Biochemist: The site on this target, ribonuclease P protein component 1 from an unclassified Candidatus Bathyarchaeota archaeon, mixes greasy strand residues with polar side chains and exposed loop backbone. How does an antibody Fv cover the grease without stranding the polar groups?

The target sequence is: MTPVTAENINRHELIGLNARVSGGNNKSQKKIKGSIVAETRNTLTLSNGKKEKTVSKGEASFIFNLGGTLVEVKGKTLIGRPEDRVKKKSKRDW

The starting Fv, with heavy chain (HC) and light chain (LC) each numbered sequentially, is: VH: QVQLQQPGAEVVKPGASVRLSCKASGYTFTMAGINWVKQRPGQGLEWIGNITPLFDKVNHNEKFKSKATLTADTSSSTAYMQLSSLTSDDSAVYYCARPAKYERNFLYWGQGTTLTVSS VL: DVQMTQSPASLSVSVGETVTITCRASENIGKFLAWYQQKQGKSPQLLVYAASNLAAGVPSRFSGSGSGTQYSLKINSLQSEDFGSYYCQHTYNSPTTFGSGTKLEIK

Predicted complex (target, then binder):
Amino acid sequence: MTPVTAENINRHELIGLNARVSGGNNKSQKKIKGSIVAETRNTLTLSNGKKEKTVSKGEASFIFNLGGTLVEVKGKTLIGRPEDRVKKKSKRDW
Amino acid sequence: QVQLQQPGAEVVKPGASVRLSCKASGYTFTMAGINWVKQRPGQGLEWIGNITPLFDKVNHNEKFKSKATLTADTSSSTAYMQLSSLTSDDSAVYYCARPAKYERNFLYWGQGTTLTVSS
Amino acid sequence: DVQMTQSPASLSVSVGETVTITCRASENIGKFLAWYQQKQGKSPQLLVYAASNLAAGVPSRFSGSGSGTQYSLKINSLQSEDFGSYYCQHTYNSPTTFGSGTKLEIK
Repeated sequence: MTPVTAENINRHELIGLNARVSGGNNKSQKKIKGSIVAETRNTLTLSNGKKEKTVSKGEASFIFNLGGTLVEVKGKTLIGRPEDRVKKKSKRDW
Repeated sequence: QVQLQQPGAEVVKPGASVRLSCKASGYTFTMAGINWVKQRPGQGLEWIGNITPLFDKVNHNEKFKSKATLTADTSSSTAYMQLSSLTSDDSAVYYCARPAKYERNFLYWGQGTTLTVSS
Repeated sequence: DVQMTQSPASLSVSVGETVTITCRASENIGKFLAWYQQKQGKSPQLLVYAASNLAAGVPSRFSGSGSGTQYSLKINSLQSEDFGSYYCQHTYNSPTTFGSGTKLEIK
């Protein structure tokens, strides 16, 4: 798989990426950060090595740490099952 | 305007440690990683590692993992690199650098610190 | 680790000439490649990113190209301010690595 970028993240595998919640309706979630250990159609699960927290994609924004480059993504753009989302074509492929 | 400020020179003795600083301004310090790059005299560039302060996350080039310790102080917007057990091979210019927003390049560079390890 | 093989190591040329510097990656790096210029005693400056995109303020006489494992930086109509060292860098994976450099000197 190609390296994750700002351009391809909505169609890229998210498991193992370093991320944190950066915004959303639930302000208590803004401190949630860690590696992504699980993904469903509507959720991401982040682990800091001690605790796991599951966050709704549709109600949050996330900052991903792409090897030292930070990319903010609205969670609504990440909705979908992992296998379906990775298969999507980007708008640029149109 | 994004700026990365580094001291111009450091002189240290073999066997000692030194902590090099990189003070950032012109952007939100926690929103970008700080990379460190070594350049020996008349030689090319080597990536040492980076720190992403928002995540308190360090990535090293394995070659430098035991030599360099990367930290950051968000209250002063300053990244640090400590180099240990200094030898003459550590004499070099050390740069800090930051990517452009959303890019995997090094757009902003400090002016470099020239480290001299001398008896 | 991805190794970058850069050539030539040095090049002696006159103002007005066209030069090409090449980098070969030890594996496919998918255009995750940058070029830097470094003048004597100065920090590197980004010229090209993503193989072919010019950084802001870089003159159009510079161009980058390539894909897979083979990449080039071309300087058309060399100017006196273009002398210095040039480095490629892959940004494909960790660790990011640089080519050994090309020193561009006045003939």

Structural biologist: Every structure and outcome here is a computed prediction, untested by experiment. At the start, HC CDR-H2 lies across the target's strands around Ile63 and Leu70, CDR-H3 hydrogen-bonds to target backbone, and the LC meets the target's N-terminal loop. Each design is compared with the working design, the best so far.

Biochemist: Suppose I claim that HC L54F, in CDR-H2, makes a better binder. Do you agree?

Structural biologist: I disagree; it is predicted to bind worse. Leu and Phe both rest against target Arg20, Ile63 and Leu70, so the rigid ring finds no new partner. Neighbouring contacts shift, and HC Tyr102 trades its hydrogen bond to target Glu72 for one to Thr69.

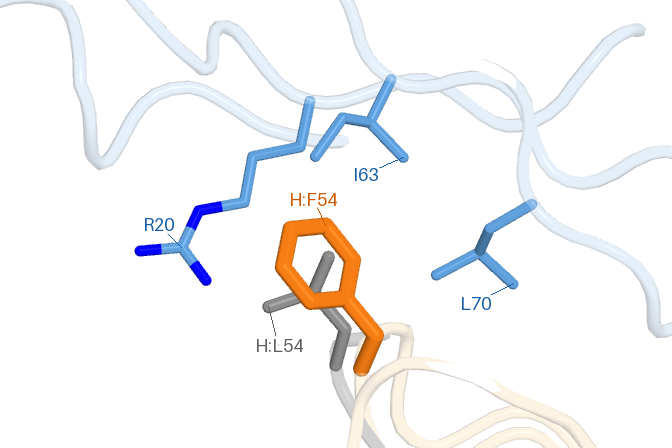
HC L54F beside target Arg20, Ile63 and Leu70, with the old side chain gray, the new one orange and target residues blue. Only one of the repeated predictions is pictured each time, with dashes for its possible hydrogen bonds; some don't hold up in repeat predictions, and the text doesn't count them.

Biochemist: How does HC L54V change affinity?

Structural biologist: It probably lowers it sharply. Val keeps target Arg20 and Leu70 and adds a hydrogen bond from its backbone to Lys33, but loses Ile63. It seems too short to span this patch.

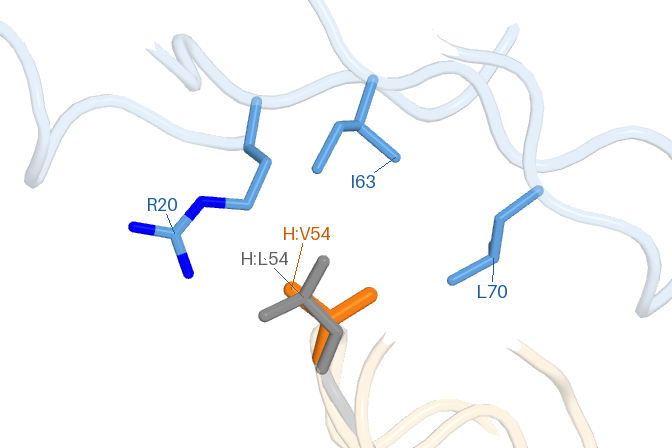
HC L54V with target Arg20, Ile63 and Leu70.

Biochemist: What is the effect of HC R104V together with LC F32T?

Structural biologist: Negative, and strongly so in the prediction. HC Arg104, in CDR-H3, normally hydrogen-bonds to the backbone of target Val4, while LC Phe32, in CDR-L1, lies against Pro3 and Thr5. With both swapped, no reliable pose emerges, and I cannot divide the blame.

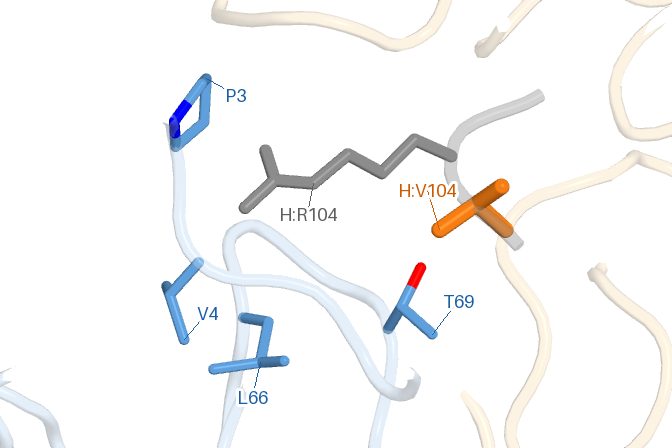
HC R104V with target Pro3, Val4, Leu66 and Thr69.

Biochemist: What is the expected outcome of LC F32W?

Structural biologist: Binding is likely impaired. Trp touches the same target Pro3 and Thr5 as Phe, so the contacts don't explain the drop.

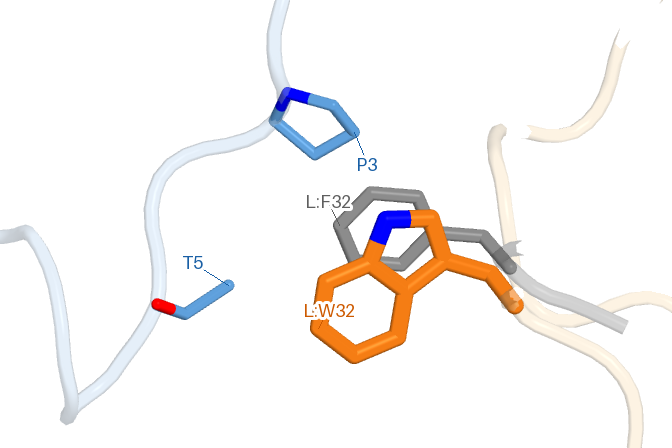
LC F32W with target Pro3 and Thr5.

Biochemist: Would you class HC R104Q as affinity-enhancing, affinity-reducing or neutral?

Structural biologist: Neutral, as modelled. Gln gives up the hydrogen bond to target Val4 and makes one to the backbone of Leu66. That suggests a flexible hydrogen-bond donor suffices, even without a charge. We keep Arg.

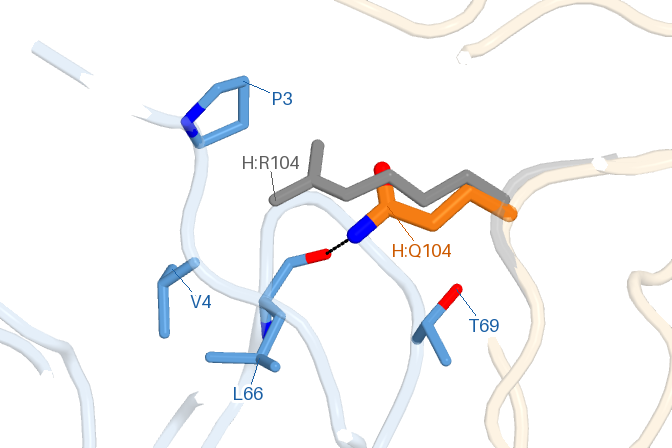
HC R104Q with target Pro3, Val4, Leu66 and Thr69.

Biochemist: HC P99Y, in CDR-H3, improves on the working design: agree or disagree?

Structural biologist: Disagree; predicted binding is far worse. Pro only grazes target Gly68 and Thr69, yet Tyr leaves no trustworthy pose. The ring may be too large, or Pro may be shaping the loop.

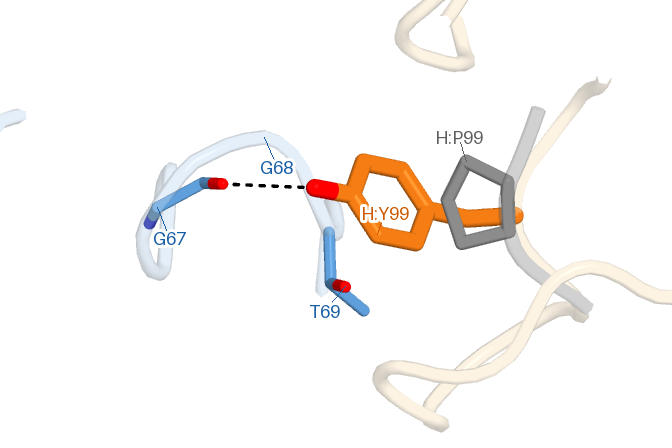
HC P99Y with target Gly67, Gly68 and Thr69.

Biochemist: What does HC P99M do to affinity?

Structural biologist: It probably lowers it greatly. Again, light contact with the target loop gives way to an uncertain pose. Flexibility is no remedy, so I infer that Pro's compactness or backbone constraint matters.

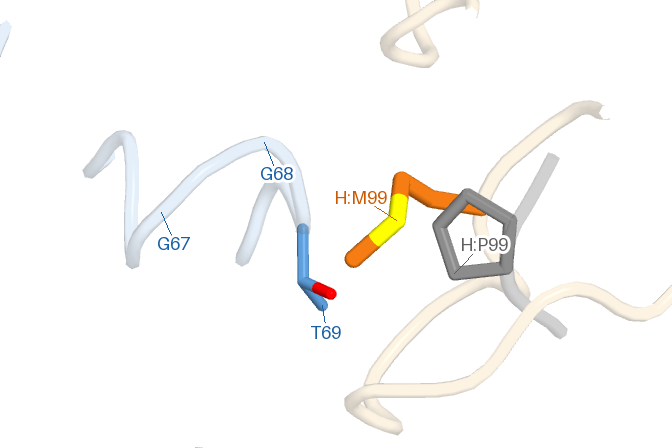
HC P99M with target Gly67, Gly68 and Thr69.

Biochemist: A verdict on HC R104W?

Structural biologist: Negative, by a wide computed margin. No dependable pose replaces the one with Arg bonded to target Val4. Trp has a donor too, but on a broad, stiff ring that presumably cannot go where Arg and Gln do.

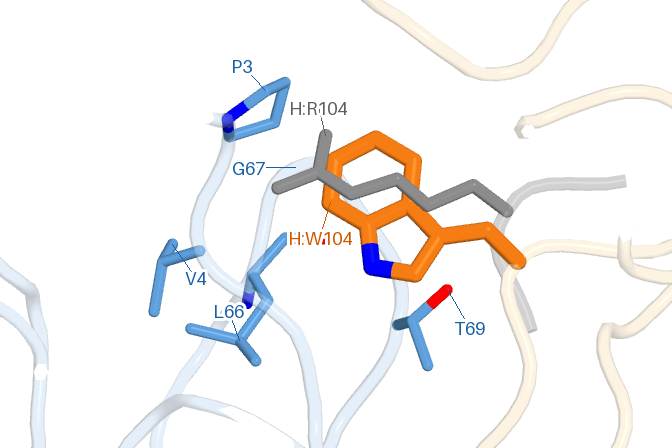
HC R104W with target Pro3, Val4, Leu66, Gly67 and Thr69.

Biochemist: What should I expect from HC F55H, in CDR-H2?

Structural biologist: Binding is likely to be severely impaired. Phe covers target Asn18, Ala19, Arg20, Ile63, Asn65 and Leu70, whereas the His design cannot be placed with confidence. Despite the polar neighbours, this spot seems to need a nonpolar face, which the smaller, more polar imidazole supplies poorly.

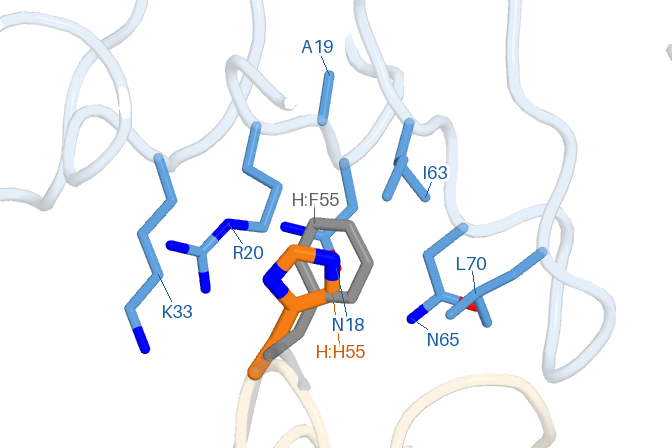
HC F55H, laid onto the earlier design's pose, with target Asn18, Ala19, Arg20, Lys33, Ile63, Asn65 and Leu70.

Biochemist: How would you classify HC M31L, in CDR-H1?

Structural biologist: It is predicted to be neutral. Met sits against target Ile63, while Leu just brushes Ile63 and Leu70. Either hydrophobic side chain apparently serves, and the working design is still the starting one.

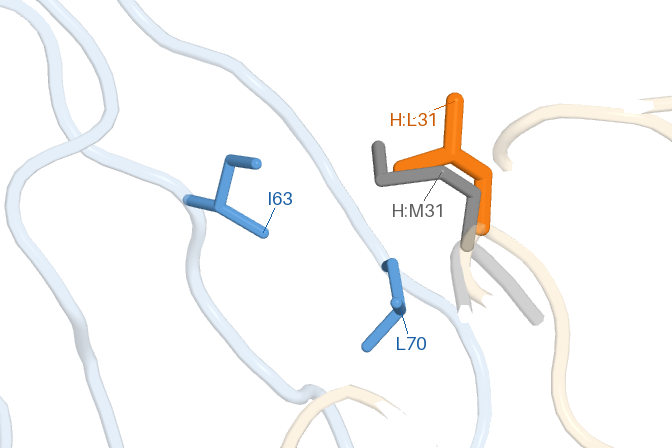
HC M31L with target Ile63 and Leu70.

Biochemist: Say I claim that HC L54M binds better.

Structural biologist: I agree, as a prediction. Met keeps target Arg20, Ile63 and Leu70 and adds a hydrogen bond from its backbone to Lys33, although HC Phe55 loses Ile63. Val makes that bond too, so it cannot be the whole explanation. Met's long, unbranched chain plausibly offers the reach Val lacks without the stiffness of Phe. This becomes the working design.

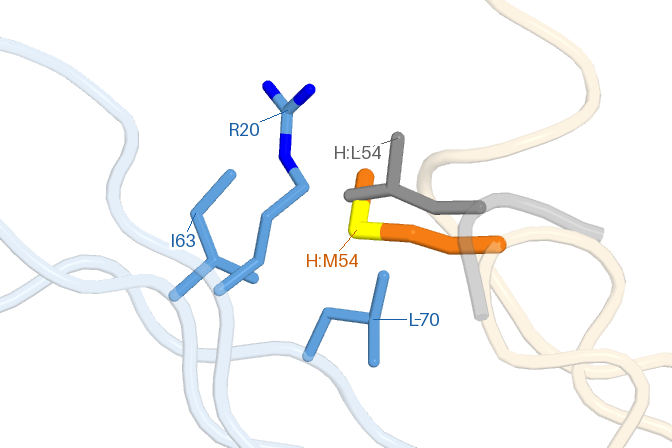
HC L54M with target Arg20, Ile63 and Leu70.

Biochemist: On that background, how does HC K57L, also in CDR-H2, affect affinity?

Structural biologist: It probably raises it. Lys and Leu both only skim target Asn18 and Asn65, so direct contacts say little about why. Elsewhere, HC Pro99 settles against target Thr69 and HC Tyr102 gains a backbone hydrogen bond to it, while HC Thr52 loosens from Asn65 and Leu70. Removing a charge from the interface rim may help. The swap is carried forward.

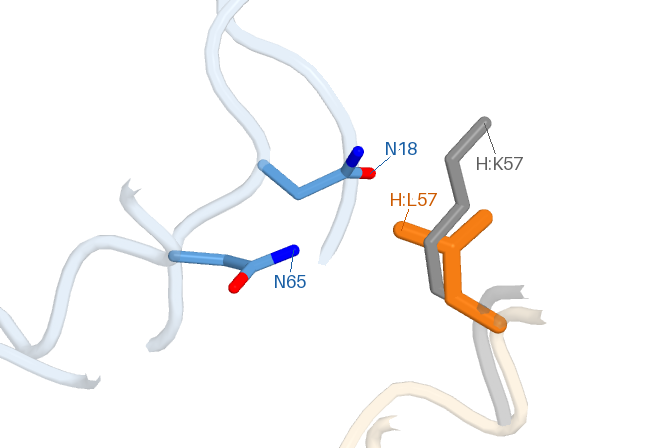
HC K57L with target Asn18 and Asn65.

Biochemist: And, HC T52V with HC N105Y?

Structural biologist: Positive, by prediction. In CDR-H2, Val replaces Thr's hydroxyl with a methyl and turns a glancing touch on target Asn65 into firm contact. Position 105, in CDR-H3, has no lasting target contact as Asn or Tyr. HC Arg104 gains a hydrogen bond to target Leu66, while those from HC Asn50 to Gly67 and HC Tyr102 to Glu72 disappear. Neither swap appears alone, so the credit stays with the pair, and both join the working design.

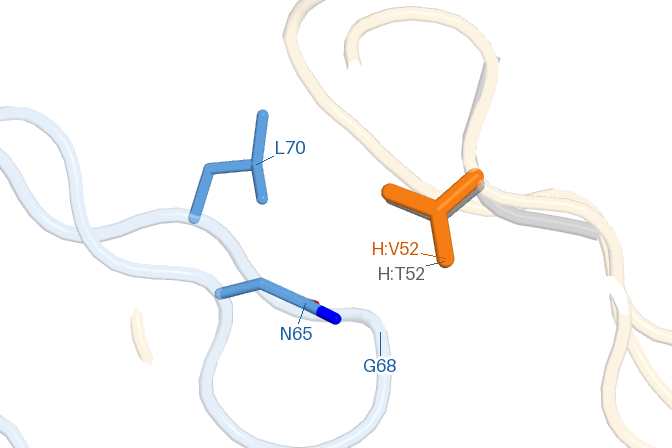
HC T52V with target Asn65, Gly68 and Leu70.

Biochemist: What is the expected outcome of HC M31L in this new setting?

Structural biologist: Binding is likely comparable. Leu again exchanges close contact with target Ile63 for a light touch on Ile63 and Leu70. HC Tyr102 recovers its bond to target Glu72 with no net benefit, and Met stays.

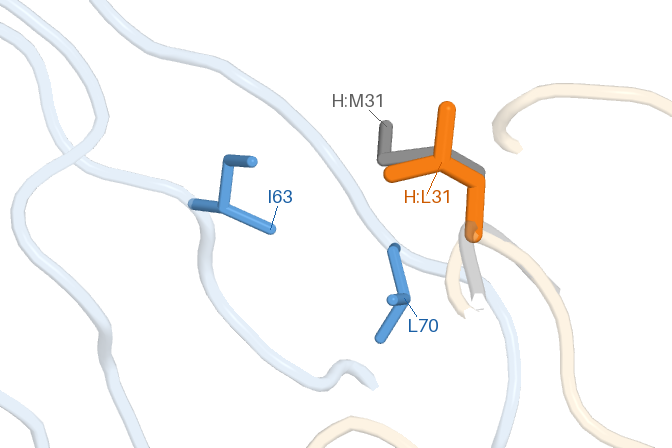
HC M31L on the updated working design, with target Ile63 and Leu70.

Biochemist: Is HC V52L enhancing, reducing or neutral?

Structural biologist: It is predicted to reduce affinity. Leu still meets target Asn65, but the backbone hydrogen bond between HC Gly33 and target Gly68 goes, as do the contacts of HC Phe55 with Lys33 and HC Leu57 with Asn18. Gains in CDR-H3 don't compensate. The extra bulk may wedge the surfaces apart, so Val stays.

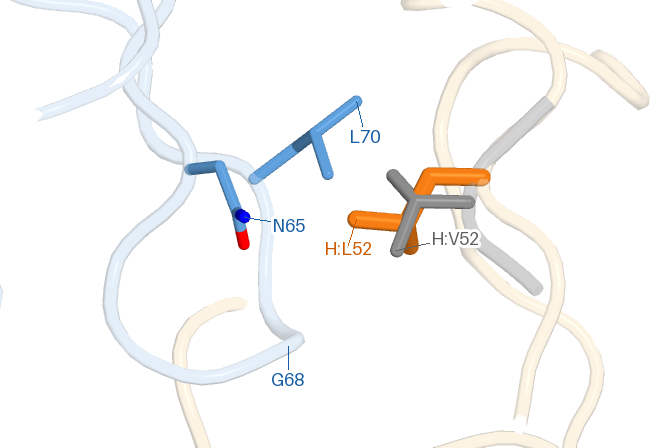
HC V52L with target Asn65, Gly68 and Leu70.

Biochemist: HC G33P, in CDR-H1, plus HC P99N gives a better binder: agree or disagree?

Structural biologist: Disagree; it is computed to bind far worse. Pro33 touches target Gly68 but, lacking an amide hydrogen, cannot donate a backbone hydrogen bond, and Gly33's bond is lost. Asn99 bonds to Gly68 instead, giving up Pro99's contact with Thr69. HC Val52 also leaves target Asn65, and HC Glu103 approaches the like-charged target Glu7. Either swap, or both, could be responsible.

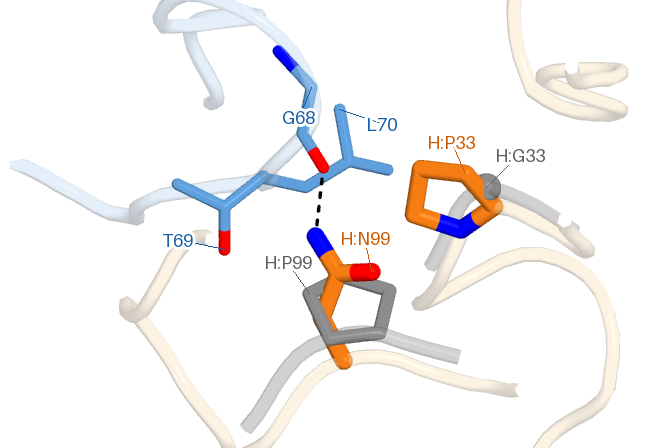
HC G33P and HC P99N with target Gly68, Thr69 and Leu70.

Biochemist: Which design is best overall?

Structural biologist: The one carrying HC T52V, L54M, K57L and N105Y. It is predicted to bind far better than the start, with a confidently modelled interface.

Its sequence is: VH: QVQLQQPGAEVVKPGASVRLSCKASGYTFTMAGINWVKQRPGQGLEWIGNIVPMFDLVNHNEKFKSKATLTADTSSSTAYMQLSSLTSDDSAVYYCARPAKYERYFLYWGQGTTLTVSS VL: DVQMTQSPASLSVSVGETVTITCRASENIGKFLAWYQQKQGKSPQLLVYAASNLAAGVPSRFSGSGSGTQYSLKINSLQSEDFGSYYCQHTYNSPTTFGSGTKLEIK

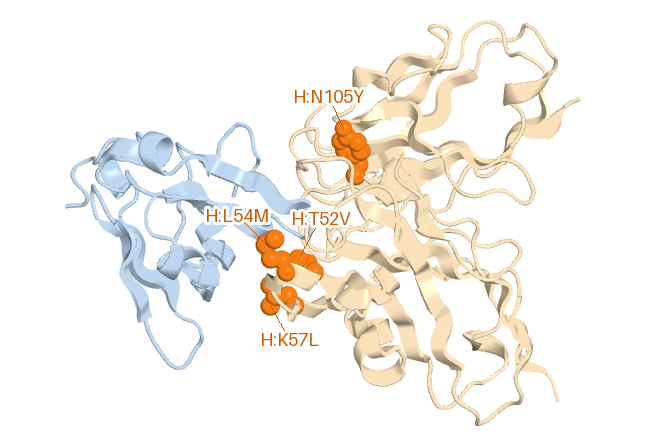
The whole final complex, with the target pale blue, the binder pale orange and side chains that differ from the start as orange spheres.

Biochemist: So what does this target want from a binder?

Structural biologist: The predictions favor a hydrophobic CDR-H2 over the target's strands: Phe at HC 55, flexible Met at 54 reaching Arg20, Ile63 and Leu70, Leu at 57, and compact Val at 52, though its benefit is seen only alongside Tyr105. HC 31 accepts Met or Leu.

Around the target's Gly68 loop, they favor keeping HC Gly33 and Pro99, with Tyr102 and Glu103 bonding through their backbones to target Thr69. HC 104 suits a flexible donor, Arg or Gln, and LC Phe32 and Tyr92 cover target Pro3. They disfavor extra bulk at HC 52, 99 and 104 or LC 32, a short or aromatic side chain at HC 54, and polar His at HC 55.